Biochemist: The target is a transcriptional regulator from Bacteroidota: MKKLSKTEEQLMEYLWQKQTAYMKDLLEAYPDPKPASTTIATLLKRMIDKEMVGYHQRGNSREYYPKVSKNAYFSRKMKTIISDYFGNSAFQFASFFAKEISMTPEQWEELKKIVDSNLKKE

The starting minibinder is: MSVVDRLEELRKELEEEFPGFYEAGTAYLVVKQAVKNGRYRYASRLIDASKEAMEKAPKTYFPHIRAETVLDAAEKVMEEEKKQ

In silico complex, binder last:
């Protein structure tokens, strides 16, 4: 049960982009108007409790890092759809998707990575 | 407006709002599959939920998170349909 809320995903995206960050780095990443630092602290605590974020204590400050990669997080959602509606076949999903949706080569490469990660688990 | 016309309208709106985002493309494919299977009431519910999610998703979210909101709305309808 390690699902992030949308506000937690917003923060997590900054952390995935940075890979390691102190609180002030995360706060500075937000556009104006910035959230309160206490709001970010609350989100980080929830994300740590969900085992999505870890930290190293660096003196009086915490250096946060993602415990789960962005690809691993989002591919879990796709696994349920693949299993329920595409015969638990990542290949059938990719073939159906390619047939029905216009995509650039770059978008294709991104989808292929998600599909390949699901194929390796089989 | 027929459900097929509504599906095409949804496709255009999703492509305009979330070009190339696989979350939005997946939501569309779920709806299209429902239409292909002749499950028109279910498809209509999926379309309604998707359009509502597009309107409600905060503009301050990253585009892929907004697209995920659409897929989440479709997924909720899918879950409800499976219980029937």
């Amino acid at each position: 049960m390690k699902k992030l809320s949308k506000t937690e995903e917003q923060l997590m995206e900054y952390l995935w982009q940075k890979q390691t960050a102190y609180m002030k780095d995360l706060l500075e990443a937000y556009p104006d108007p910035k959230p309160a630092s206490t709001t970010i602290a609350t989100l980080l605590k929830r994300m740590i409790d969900k085992e999505m974020v870890g930290y190293h204590q660096r003196g009086n400050s915490r250096e946060y890092y993602p415990k789960v990669s962005k690809n691993a997080y989002f591919s879990r959602k796709m696994k349920t759809i693949i299993s329920d509606y595409f015969g638990n076949s990542a290949f059938q999903f990719a073939s159906f998707f390619a047939k029905e949706i216009s995509m650039t080569p770059e978008q294709w490469e991104e989808l292929k990575k998600i599909v390949d990660s699901n194929l390796k688990k089989e | 407006m027929s459900v097929v016309d509504r599906l095409e309208e949804l496709r255009k709106e999703l492509e305009e709002e979330f070009p190339g985002f696989y979350e939005a493309g997946t939501a569309y494919l779920v709806v299209k599959q429902a239409v292909k299977n002749g499950r028109y009431r279910y498809a209509s519910r999926l379309i309604d939920a998707s359009k509502e999610a597009m309107e409600k998703a905060p503009k301050t979210y990253f585009p892929h998170i907004r697209a995920e909101t659409v897929l989440d709305a479709a997924e909720k309808v899918m879950e409800e349909e499976k219980k029937q």

All structures and binding effects here are computed, not measured.

The binder swap Y61F would impair recognition of the target. True?

Structural biologist: True, predicted recognition is badly impaired. The binder's loop residue Tyr61 rests against target Lys6, whereas with Phe there is no reliable bound model. Only a hydroxyl is removed, so this spot may suit a polar group.

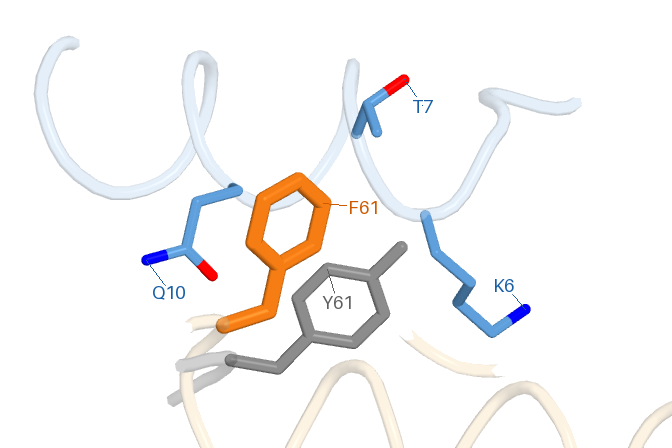
Y61F overlaid on the earlier pose, with the old side chain gray, the new one orange, and target Lys6, Thr7 and Gln10 blue. Here and below, any dashes link polar atoms that lie close in one sampled model; the discussion ignores those that don't recur across predictions.

Biochemist: Suppose G25V were present. Would this become a poorer binder?

Structural biologist: Yes, a far poorer one in the prediction. Gly25, in binder helix 2, just grazes target Phe97 and Ile101, and the Val variant cannot be placed with confidence. A branched side chain probably crowds a spot where the helix approaches closely.

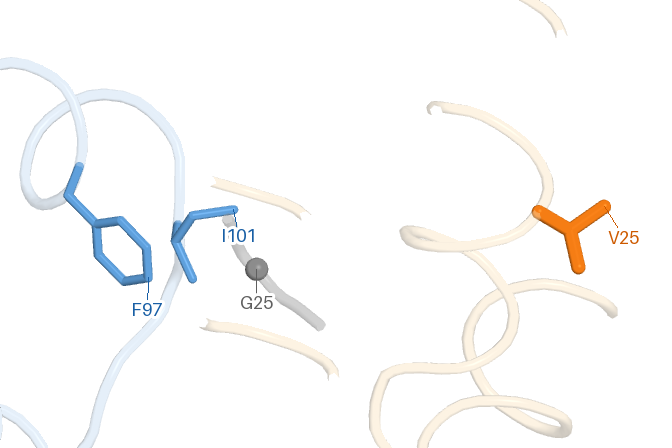
G25V overlaid on the earlier pose, beside target Phe97 and Ile101.

Biochemist: T26F: keep or toss, binding-wise?

Structural biologist: Either. Predicted binding is about the same, so Thr stays. In binder helix 2, Thr26 lies against target Met78, Ile81 and Phe93. Phe keeps those partners and adds target Phe86 and Phe97. This hydrophobic patch seems to accept a ring, but the added contacts bring no clear benefit.

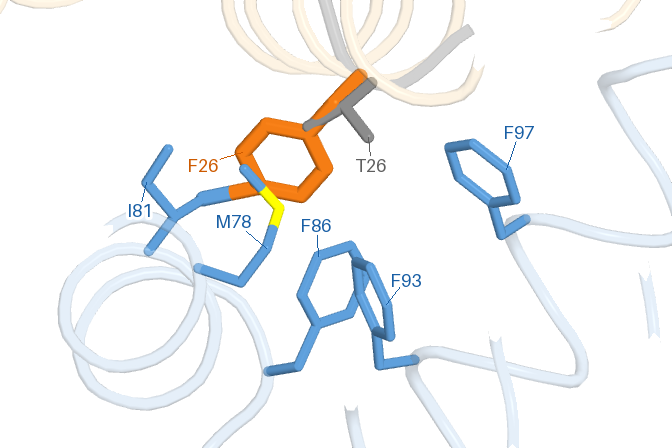
T26F among target Met78, Ile81, Phe86, Phe93 and Phe97.

Biochemist: Is binding enhanced by the G25H variant?

Structural biologist: No, it is predicted to be greatly diminished. The light touch of binder Gly25 on target Phe97 and Ile101 gives way to an uncertain complex. His and Val differ in shape and polarity, so their shared problem is probably lack of room.

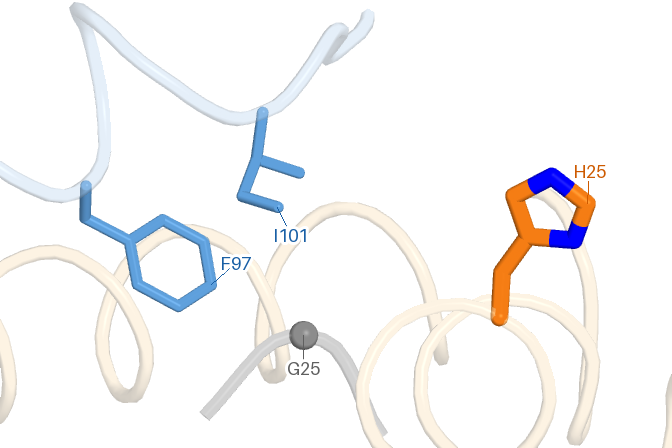
G25H overlaid on the earlier pose, beside target Phe97 and Ile101.

Biochemist: How does F21S compare with the parent sequence?

Structural biologist: It probably outperforms it, and is carried forward. Phe21, in a binder loop, has no consistent target contact, and Ser only brushes target Phe97. Elsewhere, binder Glu15 gains a hydrogen bond to target Ser102. Binder Tyr22 trades target Glu110 for Phe93, binder Thr26 trades target Met78 for Tyr85, and binder Leu29 leaves target Phe97. Removing the bulky ring may let helix 2 settle differently.

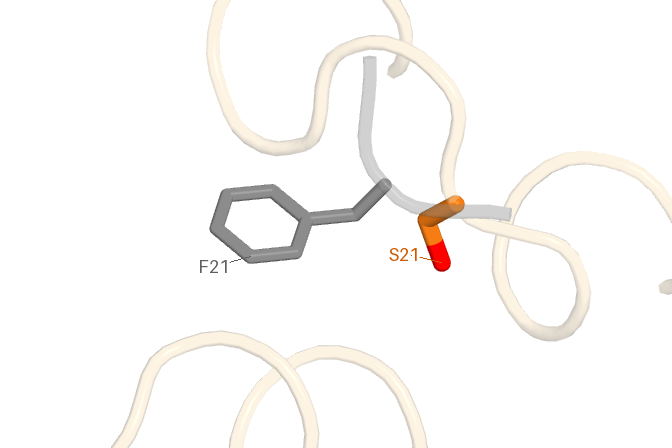
F21S, with no target residue near enough to be drawn.

Biochemist: I65W together with L71A would impair recognition. True?

Structural biologist: True, modelled recognition suffers severely. Both sit in binder helix 4, where Ile65 nestles against target Lys6, Glu9 and Gln10, and Leu71 skims target Tyr85. The variant has no dependable pose. Trp may be too large, or Ala may remove useful packing, but the effects cannot be separated.

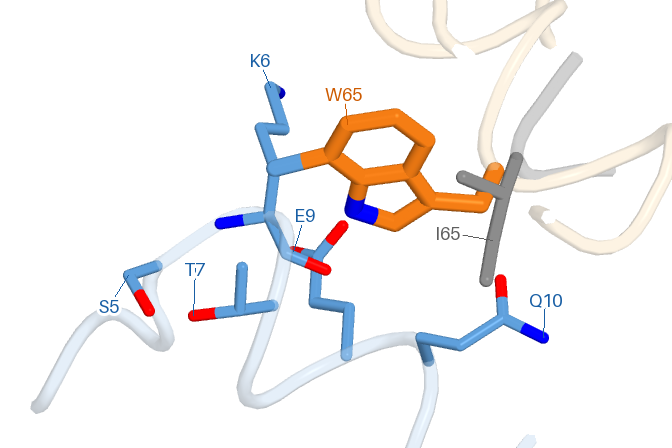
I65W near target Ser5, Lys6, Thr7, Glu9 and Gln10.

Biochemist: Suppose Y61Q were present. Would the binder be poorer?

Structural biologist: No, it is predicted to be better, and Gln61 joins Ser21 in the parent sequence. Binder Tyr61 presses on target Lys6 and Gln10, while Gln touches them only lightly. Binder Thr69 also loses contact with target Lys6. The contacts don't explain the gain, though a flexible amide may suit these polar neighbours, consistent with the poor showing of Phe.

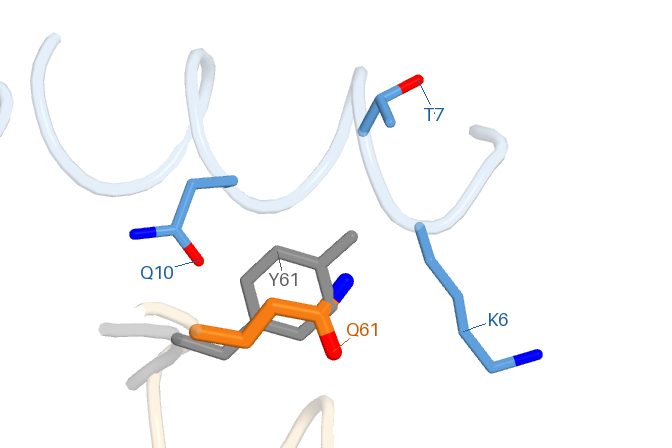
Y61Q beside target Lys6, Thr7 and Gln10.

Biochemist: S21R: keep or toss?

Structural biologist: Toss; computed binding worsens. Binder Ser21 lightly touches target Phe97 and Gln107. Arg grazes only Gln107, while binder Tyr22 picks up target Ile81. Since Ser beats both Phe and Arg, this loop position may favor a small residue.

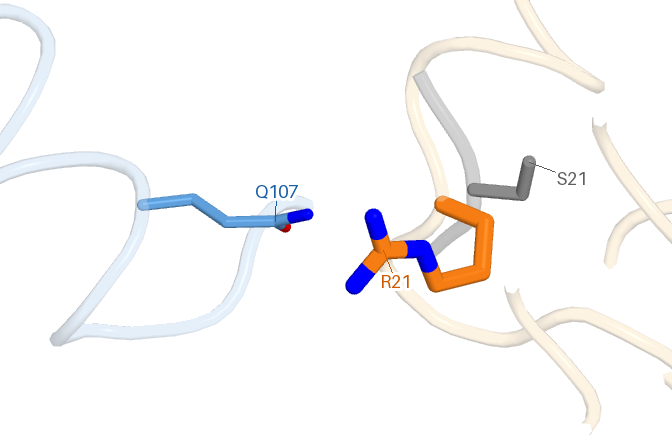
S21R beside target Gln107.

Biochemist: Is binding enhanced by the variant with Y22W and L29F?

Structural biologist: Yes, predicted binding is enhanced, and both helix 2 swaps enter the parent sequence. Binder Tyr22 contacts target Met78, Phe93, Phe97 and Met103. Trp retains these, extends to target Gln107, Glu110 and Leu111, and hydrogen-bonds to Glu110. Binder Phe29 meets target Phe86 and Phe96, as Leu did. Binder Thr26, Gln61 and Leu71 also gain packing against target Phe86, Gln10 and Tyr85, respectively. An indole, with its broad face and NH donor, plausibly suits a hydrophobic pocket with a polar rim, but neither swap can take the credit alone.

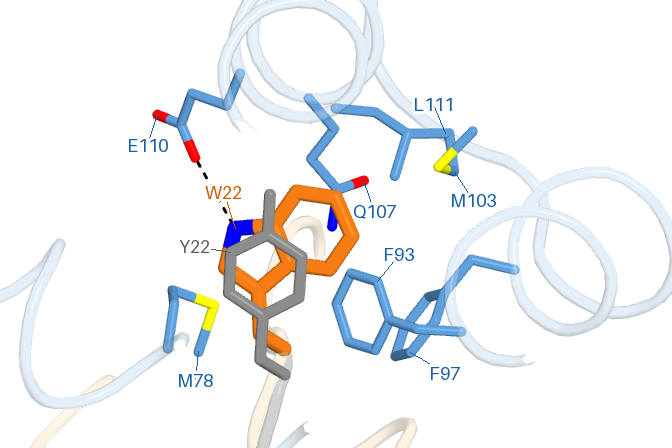
Y22W among target Met78, Phe93, Phe97, Met103, Gln107, Glu110 and Leu111.

Biochemist: Evaluate F29R against the parent sequence.

Structural biologist: It probably underperforms by a wide margin. Binder Phe29 lies against target Phe86 and Phe96, and with Arg no convincing complex emerges. Burying a charge among those rings is likely to be costly.

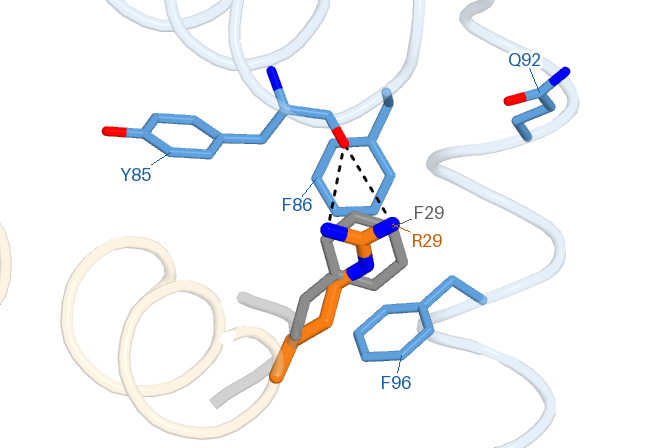
F29R near target Tyr85, Phe86, Gln92 and Phe96.

Biochemist: F29I with L71F would impair recognition. True?

Structural biologist: True, and the predicted loss is large. Binder Ile29 keeps target Phe86 and Phe96 and adds Phe97, while binder Phe71 meets target Tyr85 just as Leu did. Binder Thr26 loses its contact with that tyrosine. These modest changes don't explain so large a drop, and either swap could be responsible.

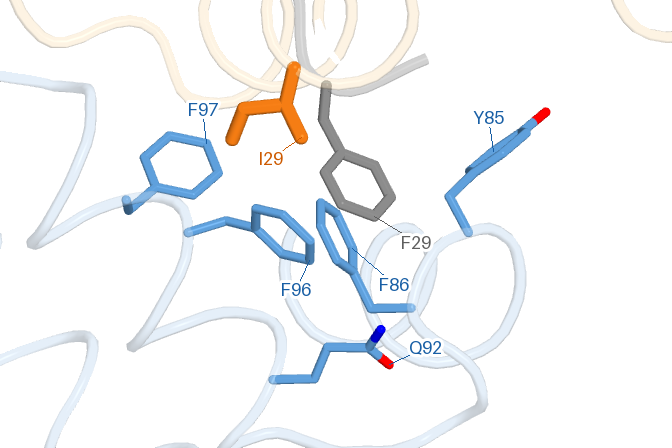
F29I near target Tyr85, Phe86, Gln92, Phe96 and Phe97.

Biochemist: Suppose Q61Y were present. Would this become a poorer binder?

Structural biologist: Yes, a much poorer one is expected. Binder Gln61 now sits against target Gln10, and restoring Tyr leaves no trustworthy pose. Tyr allowed a bound model in earlier sequences, so its cost seems to depend on the rest of the binder. Both comparisons favor Gln.

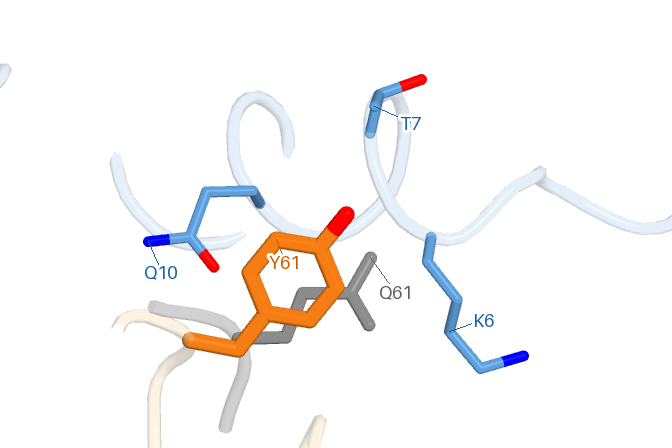
Q61Y beside target Lys6, Thr7 and Gln10.

Biochemist: E68D: keep or toss, binding-wise?

Structural biologist: Either. Modelled binding is essentially unaffected, and Glu stays. In binder helix 4, Glu68 forms a salt bridge with target Lys77 but sits near the like charge of target Glu9. The shorter Asp keeps that bridge, avoids Glu9 and also pairs with target Lys6. Binder Lys32 gains packing against target Glu100, while binder Gln61 loses target Gln10. Either acid seems to suit these lysines.

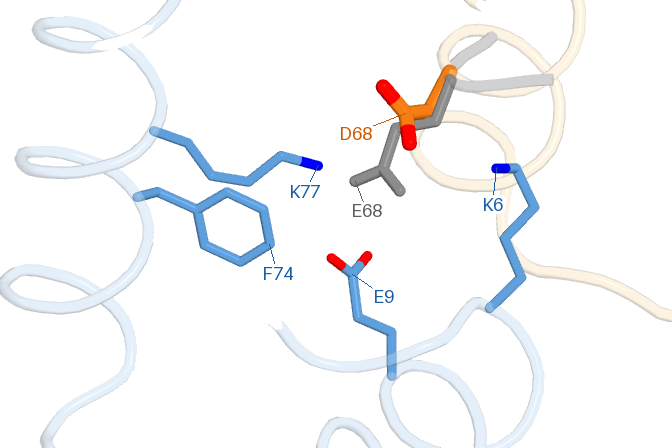
E68D among target Lys6, Glu9, Phe74 and Lys77.

Biochemist: Does the E23R variant enhance binding?

Structural biologist: No, predicted binding is sharply diminished. Glu23, in binder helix 2, makes glancing contact with target Lys77 and Ile81. Arg reaches target Phe74 but brings a positive charge near Lys77. Binder Trp22 gains target Lys77 and Ile81 while losing Met103, Gln107 and the hydrogen bond to Glu110. Repulsion and the disturbed Trp probably outweigh a new hydrogen bond between binder His64 and target Glu13.

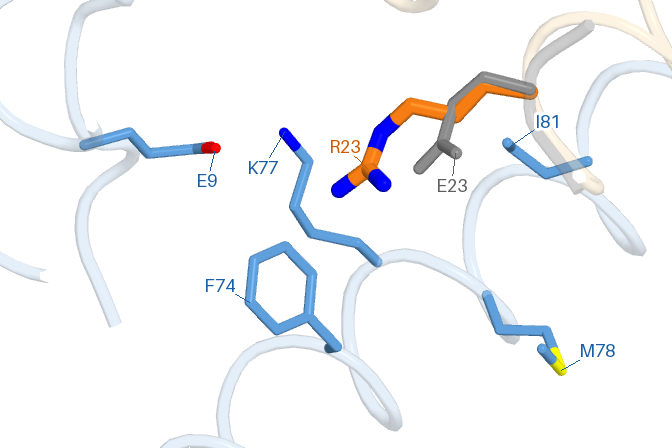
E23R near target Glu9, Phe74, Lys77, Met78 and Ile81.

Biochemist: How does Y28F fare against the parent sequence?

Structural biologist: It probably falls far short. Tyr28, in binder helix 2, leans on target Phe96, but Phe finds no lasting contact and the pose shifts. Binder Thr26 and Phe29 gain target Phe93, and binder Val30 gains target Phe86. Meanwhile, binder Trp22 loses target Phe93 and its hydrogen bond to Glu110, and the backbone of binder Gly20 loses its bond to target Gln107. The hydroxyl may help position the helix, though no specific contact shows how.

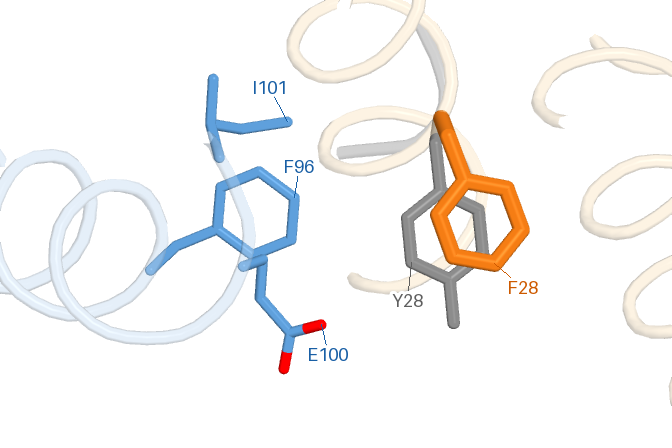
Y28F near target Phe96, Glu100 and Ile101.

Biochemist: E75Y with M78A would impair recognition. True?

Structural biologist: True, recognition is predicted to be impaired. In binder helix 4, Glu75 hydrogen-bonds to target Tyr85, and binder Met78 rests against the same residue. The new Tyr75 offers packing in place of that bond, and Ala78 makes no stable contact. Either loss could account for the decline.

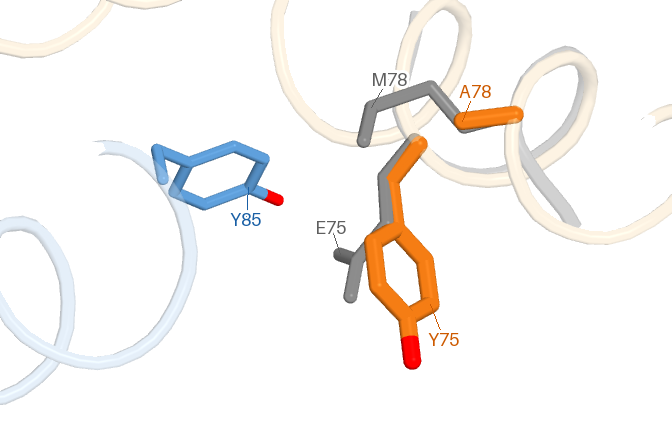
E75Y and M78A beside target Tyr85.

Biochemist: Which sequence comes out best overall?

Structural biologist: The one carrying F21S, Y22W, L29F and Y61Q, which is predicted to bind far better than the start and has a confidently modelled interface: MSVVDRLEELRKELEEEFPGSWEAGTAYFVVKQAVKNGRYRYASRLIDASKEAMEKAPKTQFPHIRAETVLDAAEKVMEEEKKQ

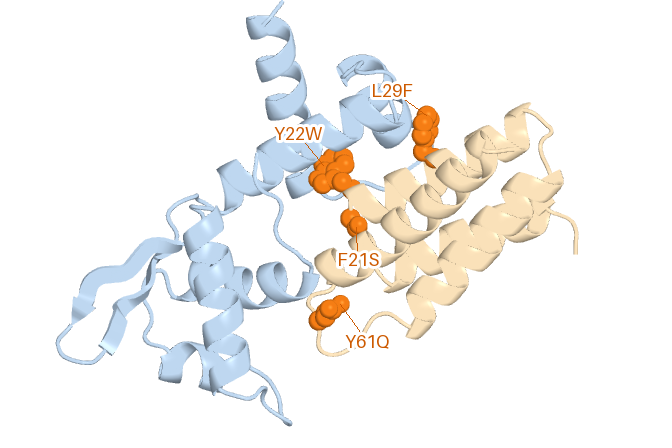
The whole final complex, with the target pale blue, the binder pale orange and side chains that differ from the start as orange spheres.

Biochemist: What does this target want from a binder?

Structural biologist: The predictions favor aromatic side chains on binder helix 2 against the target's phenylalanine-rich face. Binder Trp22 lies on target Phe93 and Phe97 and bonds to Glu110, while binder Tyr28 and Phe29 cover target Phe96. Binder position 26 accepts Thr or Phe, position 25 favors Gly, and the loops do best with a small Ser21 and a polar Gln61.

Binder Phe62, His64 and Ile65 cover the target's surface around Gln10 and Glu13. Acids at binder positions 68 and 72 pair with target Lys77 and Lys6, and binder Leu71, Glu75 and Met78 surround target Tyr85.

In the binder, the predictions argue against bulk at 21 or 25, Arg at 23 or 29, aromatic rings at 61 and removing the Tyr28 hydroxyl. They also disfavor every paired swap that alters the residues around target Tyr85, although the individual effects there remain unresolved.